Designing a minibinder for a dinitrogenase iron-molybdenum cofactor biosynthesis domain

The target is a dinitrogenase iron-molybdenum cofactor biosynthesis domain-containing protein from Chromatiales.

Target sequence: MRIAVSSQNLRTITAHAGKTRRFLIFEVDGAGTPREVEQLELPNGMALHDYHGPDHPLFTSGLDAVVTGSAGSNFVQRLARAGIRVHATSETDPLAALRALAAGEPLPPPVPHEH

Starting binder sequence: GPYDIALIRKDVAELAALFRKHPEAFERFKARFERAAGVRIPSNDVDAYMSLLLELLVSAARNPGSPRHPLIVNRFYETMVEVESEVQ

Computed backbone of the complex, before any changes:
């Protein structure tokens, strides 16, 4: 299973997946063990919110899911059309989120947005 | 792993350049970040503000033992991507 985590600081899970330009990409094996395998950095203007083409790197990276602090409905719908699930969570540790997801455990829910 | 301090410096420098071009984006960032992170940085000058902000972020990144310190770094990045998107 190939999962991207939106992470602008390359250490913790970042909110606003459609505005985020850096992602940690993990492989999760059959035992549910996550391993970071690459980092994806999008150029300026290529966050998904700002780019509308079907050839966006998020769609060509072989992803099964994206984990993020938050995502708008347009982000979720565009990824769903490509067969990519979106998981929003208040969890800030990528490994903790991926271990919970692999174990079939619920993630902590996302923090409510005020804006 | 530990925070990448060089990356934080690069991201702050790029954001400062954006704020010099877009003073309204600076005002939005300052208000939102300080509220979200529970801090106050007493400057209305972009360069002075961003220098103080960098010192705060580097200090927080080097001392992640307090829950407040990872919160400060996370709120910075969340606010940064939000404000950058509004300028696009």
């Amino acid at each position: 299973m190939r999962i991207a985590v939106s992470s602008q600081n390359l250490r913790t899970i970042t909110a606003h997946a459609g505005k985020t330009r850096r992602f940690l990409i993990f492989e999760v094996d059959g035992a549910g063990t996550p391993r970071e395998v690459e980092q994806l950095e999008l150029p300026n203007g290529m966050a998904l919110h700002d780019y509308h083409g079907p050839d966006h790197p998020l769609f060509t990276s072989g992803l099964d899911a994206v984990v993020t602090g938050s995502a708008g409905s347009n982000f979720v719908q565009r990824l769903a059309r490509a067969g990519i699930r979106v998981h929003a969570t208040s969890e800030t540790d990528p490994l903790a989120a991926l271990r919970a997801l692999a174990a079939g455990e619920p993630l902590p829910p996302p923090v409510p947005h005020e804006h | 792993g530990p925070y990448d301090i060089a990356l934080i410096r690069k991201d702050v420098a790029e954001l400062a350049a954006l704020f010099r071009k877009h003073p309204e984006a600076f005002e939005r960032f300052k208000a939102r970040f300080e509220r979200a992170a529970g801090v106050r940085i007493p400057s209305n000058d972009v360069d002075a503000y961003m220098s103080l902000l960098l010192e705060l972020l580097v200090s927080a990144a080097r001392n992640p033992g307090s829950p407040r310190h990872p919160l400060i770094v996370n709120r910075f990045y969340e606010t940064m991507v939000e404000v950058e998107s509004e300028v696009q």

All structures and binding changes here are computed predictions, not laboratory observations.

1. Owing to Tyr3Trp, the complex is predicted to weaken relative to the starting design. Tyr3, in the binder's opening loop, rests against the target's Arg11. Tryptophan keeps that contact and also reaches the target's Asn9, which gains a hydrogen bond from binder Asn74. These added contacts don't explain the decline, though the larger ring may fit awkwardly. The starting design remains the current lead.

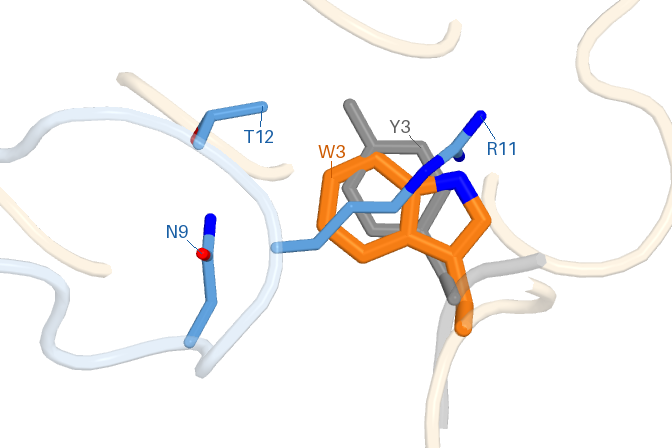
Tyr3Trp beside the target's Asn9, Arg11 and Thr12, with the old side chain in gray, the new one in orange and target residues in blue. Each close-up shows one of several predicted models, with close polar atoms joined by dashes; the text goes by what most predictions agree on, which may be fewer bonds.

2. Bottom line on Val73His, Glu84His and Gln88Glu together: poorer predicted binding. In the binder's fourth helix, position 73 loses its faint contact with the target's Asn9, while position 84 goes from grazing the target's Arg21 to grazing its Asn44. In the binder's tail, Gln88 lies against the target's Asp50, so glutamate brings two negative charges together. Repulsion is plausible, but no mutation is tested alone. None is kept.

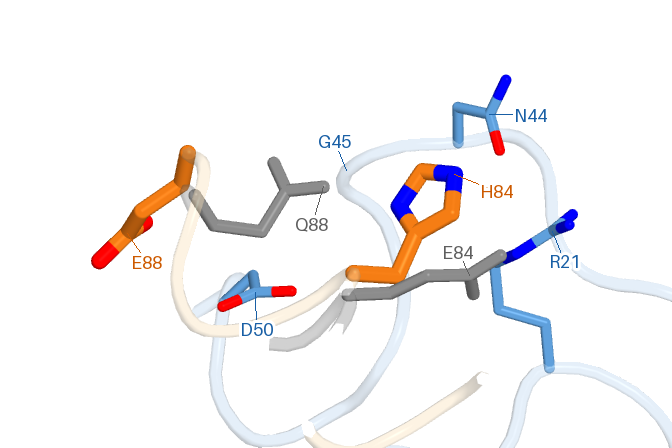
Gln88Glu and Glu84His with the target's Arg21, Asn44, Gly45 and Asp50.

3. The Tyr3Phe mutant is likely to bind the target more avidly than the current lead. Without its hydroxyl, the ring still leans on the target's Arg11 and now touches its Thr12 too. Taken with the tryptophan result, this suggests that the spot suits a compact, wholly nonpolar ring. This mutant becomes the current lead.

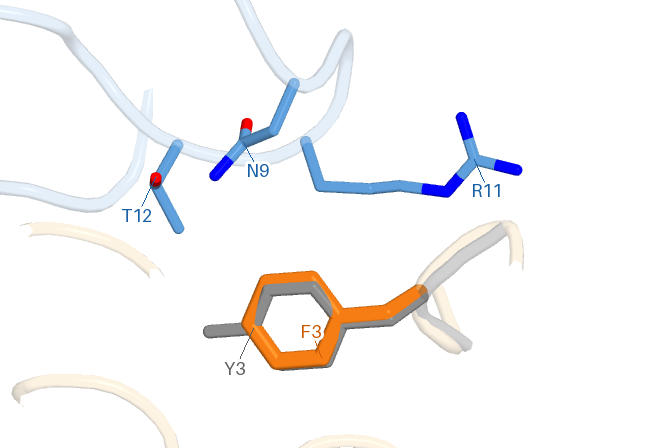
Tyr3Phe with the target's Asn9, Arg11 and Thr12.

4. If we introduce Ala6Glu, Tyr77Phe and Ser85Asp, we can expect looser binding. Position 6, in the first helix, makes no lasting target contact either way. In the fourth helix, Phe77 covers the target's Gln8 and Asn9 as tyrosine does. Asp85 retains serine's contact with the target's Lys19 and hydrogen bond to its His49, and nestles against that histidine, but puts a negative charge near the target's Asp50.

Elsewhere, binder Lys10 and Glu14 gain salt bridges to the target's Glu41 and Arg21, and binder Asn74 bonds to the target's Asn9. Contacts with the target's Thr12 and Ala15 disappear. This mixed picture points to no single cause, and the set is dropped.

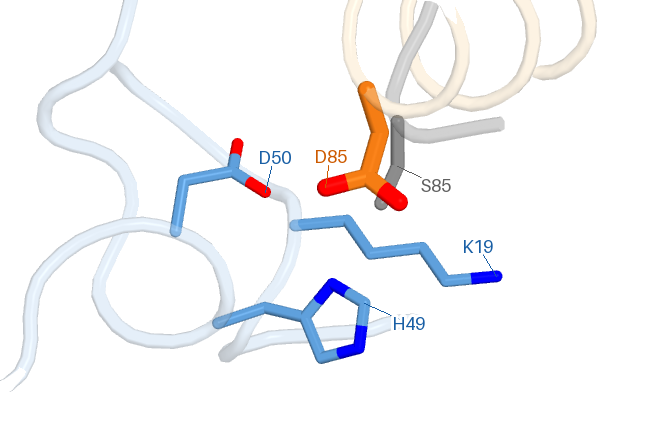
Ser85Asp with the target's Lys19, His49 and Asp50.

5. In the model, the affinity of the Tyr77Phe, Met80Gln and Ser85Asp mutant improves over the current lead. Phe77 and Asp85 behave as in mutant 4, with the same new salt bridges and the same losses at the target's Thr12 and Ala15, while binder Phe3 picks up the target's Asn9. Met80, in the fourth helix, simply rests on the target's Gln8, whereas glutamine's amide also hydrogen-bonds to it. The difference from mutant 4 could come from adding Met80Gln, omitting Ala6Glu, or both. All three mutations carry forward.

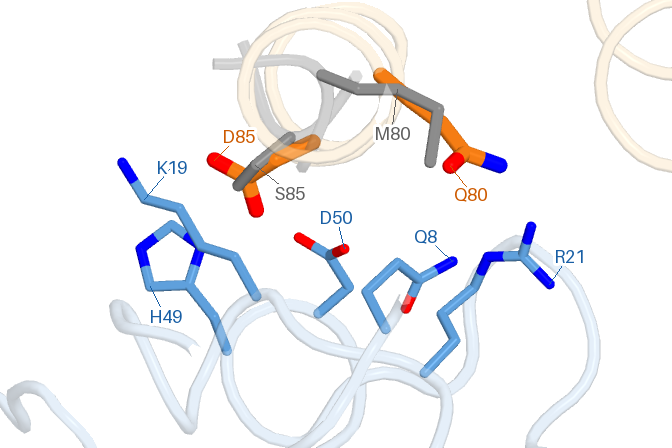
Ser85Asp and Met80Gln with the target's Gln8, Lys19, Arg21, His49 and Asp50.

6. Owing to Glu82Asn, the modelled complex strengthens. Glu82, in the fourth helix, only brushes the target's His16, while the shorter, neutral asparagine hydrogen-bonds to the target's Lys19. Binder Glu78 and Val81 now settle against His16, with Glu78 also forming a hydrogen bond to it, although binder Gln80 loses its bond to the target's Gln8. The gain may come from a better-seated helix as well as from asparagine's own bond. Asn82 joins the current lead.

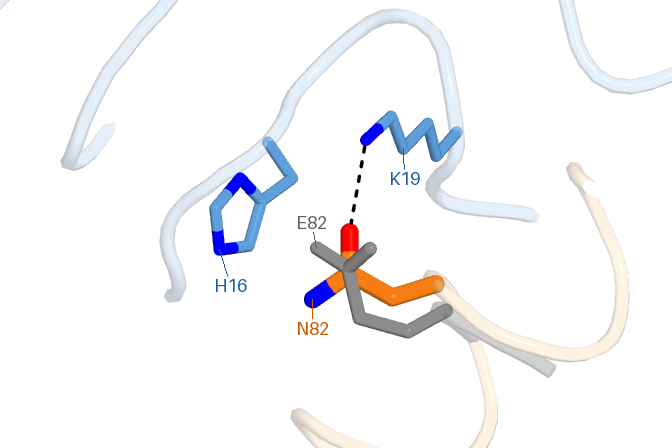
Glu82Asn with the target's His16 and Lys19.

7. Bottom line on Asn74Leu, Glu84Arg and Asp85Arg: far poorer predicted binding. The model cannot place this binder reliably, so only the old contacts offer clues. Binder Asn74 hardly reaches the target's Asn9, but Glu84 forms a salt bridge with the target's Arg21, and Asp85 sits against its Lys19 and His49. Arginines would face a positive patch and probably be repelled, though the three mutations can't be separated. All are discarded.

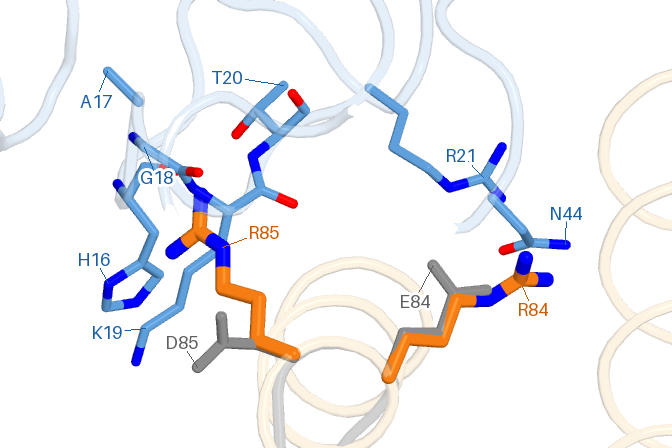
Asp85Arg and Glu84Arg, laid onto the current lead's pose, with the target's His16, Lys19, Thr20, Arg21 and Asn44.

8. The Lys10Arg mutant is likely to bind about as well as the current lead. Both side chains reach from the first helix to form a salt bridge with the target's Glu41, and both sit near its similarly charged Arg22. Either positive residue seems able to do the job, and lysine stays.

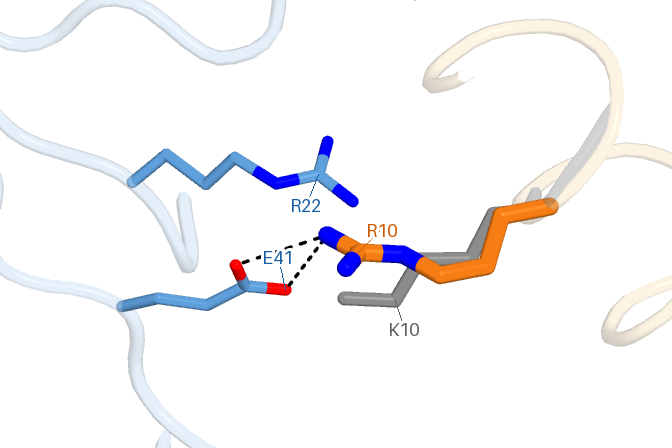
Lys10Arg with the target's Arg22 and Glu41.

9. If we introduce Leu7Ile, Glu78Asp and Val81Met, the prediction is much looser binding. In the first helix, isoleucine preserves leucine's contacts with the target's Asn9, Leu10 and Arg22. In the fourth, the shorter Asp78 loses glutamate's hold on the target's His16. The longer Met81 still touches the target's Gln8 and Lys19 but trades His16 for Thr20. Letting go of His16 is a reasonable suspect, although no mutation is isolated. The current lead is unchanged.

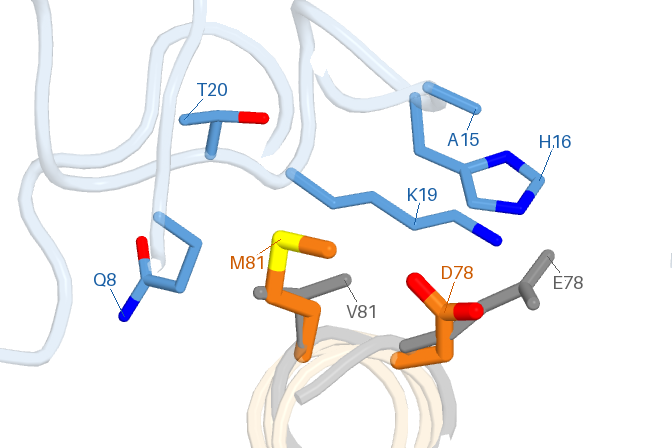
Val81Met and Glu78Asp with the target's Gln8, Ala15, His16, Lys19 and Thr20.

10. The Gly1Gln mutant's computed affinity is on par with the current lead's. Gly1, at the binder's tip, has no persistent target contact in the current lead, while the glutamine version makes a backbone hydrogen bond to the target's Arg11. A bond at a presumably mobile chain end may be worth little. Glycine is retained.

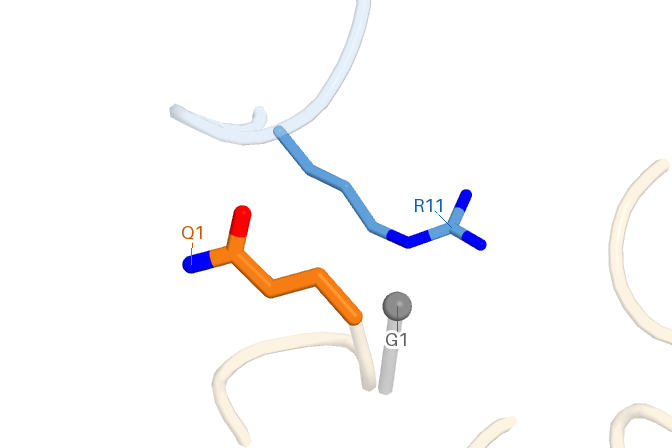
Gly1Gln with the target's Arg11.

11. Owing to Phe77Tyr, the complex is predicted to weaken sharply. The ring still lies on the target's Gln8 and Asn9, and binder Asn74 regains a hydrogen bond to the target's Thr12. However, binder Lys10 and Glu14 lose their salt bridges to the target's Glu41 and Arg21, and binder Glu78 loses its bond to the target's His16. The hydroxyl may be hard to accommodate without shifting the binder. This reversal isolates one mutation from mutant 5 and supports keeping Phe77.

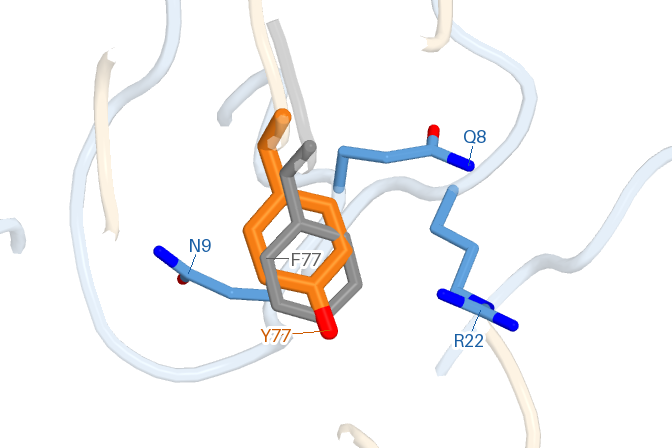
Phe77Tyr with the target's Gln8, Asn9 and Arg22.

12. Bottom line on Asn74Asp: predicted binding is essentially unaffected. Either side chain only skims the target's Asn9 from the fourth helix, which may be why the added charge matters little. Binder Phe3 loses its own contact with that asparagine at no evident cost. Asn74 stays.

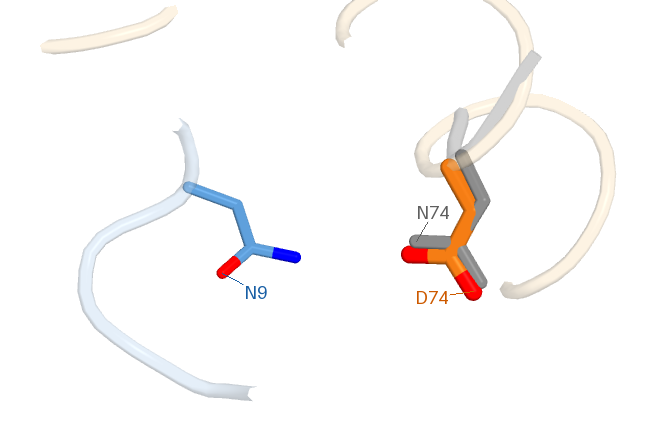
Asn74Asp with the target's Asn9.

13. The Asp11Glu mutant is likely to bind far less avidly than the current lead. Asp11, in the first helix, forms a salt bridge with the target's Arg22, and with glutamate the model finds no trustworthy arrangement of the complex. The charge is the same and the side chain just one carbon longer, so this site appears to demand a precise reach. Aspartate is kept.

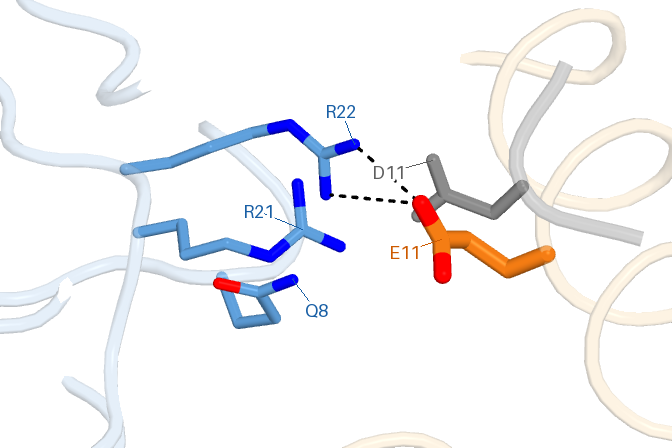
Asp11Glu with the target's Gln8, Arg21 and Arg22.

14. If we introduce Arg35Ser, we can expect steady binding. This position is in the binder's second helix, where neither residue has a consistent contact with the target. That probably explains why losing a long, charged side chain makes so little difference. The mutation is not adopted.

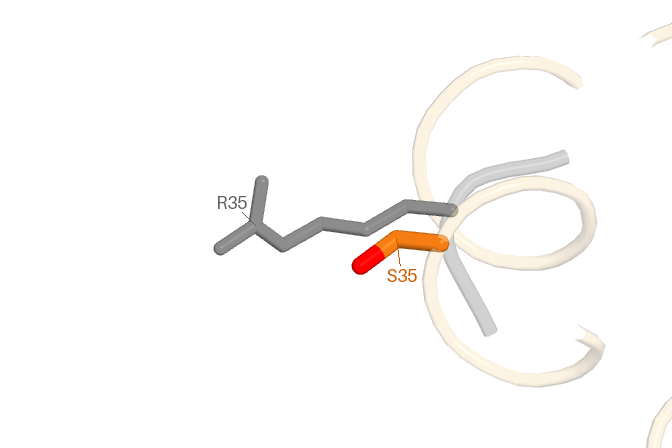
Arg35Ser, with no target residue close enough to be drawn.

15. In the model, the affinity of the Asp11Gln, Glu78Leu and Gln88Ser mutant falls far below the current lead's. Its placement on the target is uncertain, so new contacts can't be read. Glutamine lacks the charge Asp11 uses to pair with the target's Arg22, and leucine cannot make Glu78's hydrogen bond to the target's His16. Serine may be too short to reach the target's Gly45 and Asp50 as Gln88 does. Any of these could contribute, and none is carried forward.

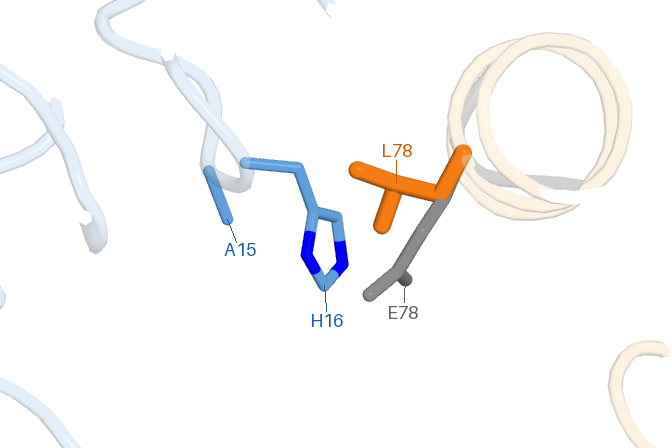
Glu78Leu, laid onto the current lead's pose, with the target's Ala15 and His16.

16. Owing to Lys10Glu, the predicted complex weakens. Reversing the charge removes the unfavorable pairing with the target's Arg22, but it also breaks the salt bridge to its Glu41, and glutamate finds no stable partner. Since arginine is tolerated here, the attraction to Glu41 seems to outweigh the nearby repulsion. Lys10 remains.

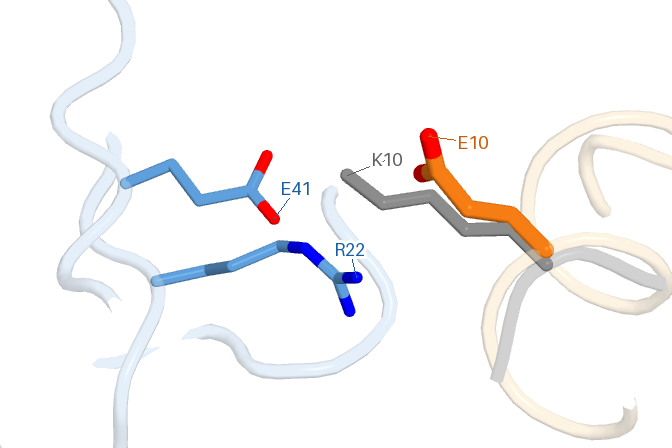
Lys10Glu with the target's Arg22 and Glu41.

17. Bottom line on Phe77Thr: much poorer predicted binding. The small threonine touches the target's Gln8 but no longer its Asn9, and binder Glu78 loses its grip on the target's His16. As with tyrosine, binder Asn74 bonds to the target's Thr12 without rescuing the result. Both substitutions suggest that a plain, nonpolar ring seats this helix best, so Phe77 stays.

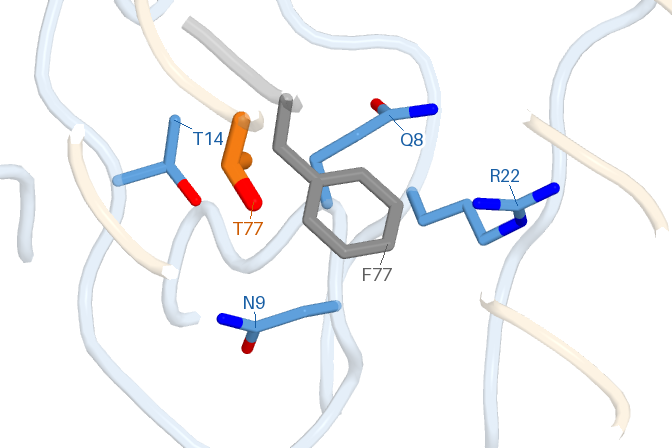
Phe77Thr with the target's Gln8, Asn9, Thr14 and Arg22.

The best design overall is mutant 6, which carries Tyr3Phe, Tyr77Phe, Met80Gln, Glu82Asn and Ser85Asp. It is predicted to bind far better than the starting design, with a confidently modelled interface.

Final binder sequence: GPFDIALIRKDVAELAALFRKHPEAFERFKARFERAAGVRIPSNDVDAYMSLLLELLVSAARNPGSPRHPLIVNRFFETQVNVEDEVQ

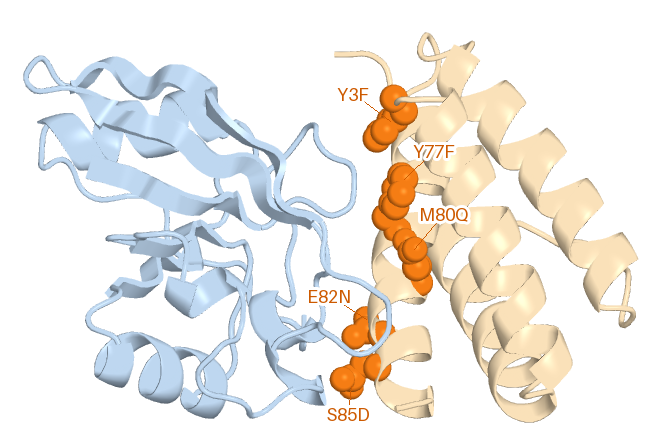
The whole final complex, with the target in pale blue, the binder in pale orange and the side chains that differ from the start as orange spheres.

So what does this target want? The predictions favor a binder that grips with its first and fourth helices, with nonpolar side chains over the target's loop from Gln8 to Leu10. Phenylalanine is preferred at binder positions 3 and 77, accompanied by Leu7 and Val81, though those two are never varied alone.

Among charged residues, the predictions favor a short acid at binder position 11 for the target's Arg22, and lysine or arginine at 10 for its Glu41. In the best design, binder Glu14 and Glu84 pair with the target's Arg21, Glu78 holds its His16, and Asp85 meets its Lys19 and His49, but their individual worth is untested. Asparagine at binder position 82, bonding to the target's Lys19, helps in its own right. The changes tried at binder positions 1, 35 and 74 alone make little difference.

The predictions argue against tryptophan or tyrosine at binder position 3, tyrosine or threonine at 77, a longer acid at 11 and an acid at 10. More tentatively, since the evidence comes from combined mutations, they discourage arginines at 84 and 85, an acid at 88, and changes that give up the target's His16.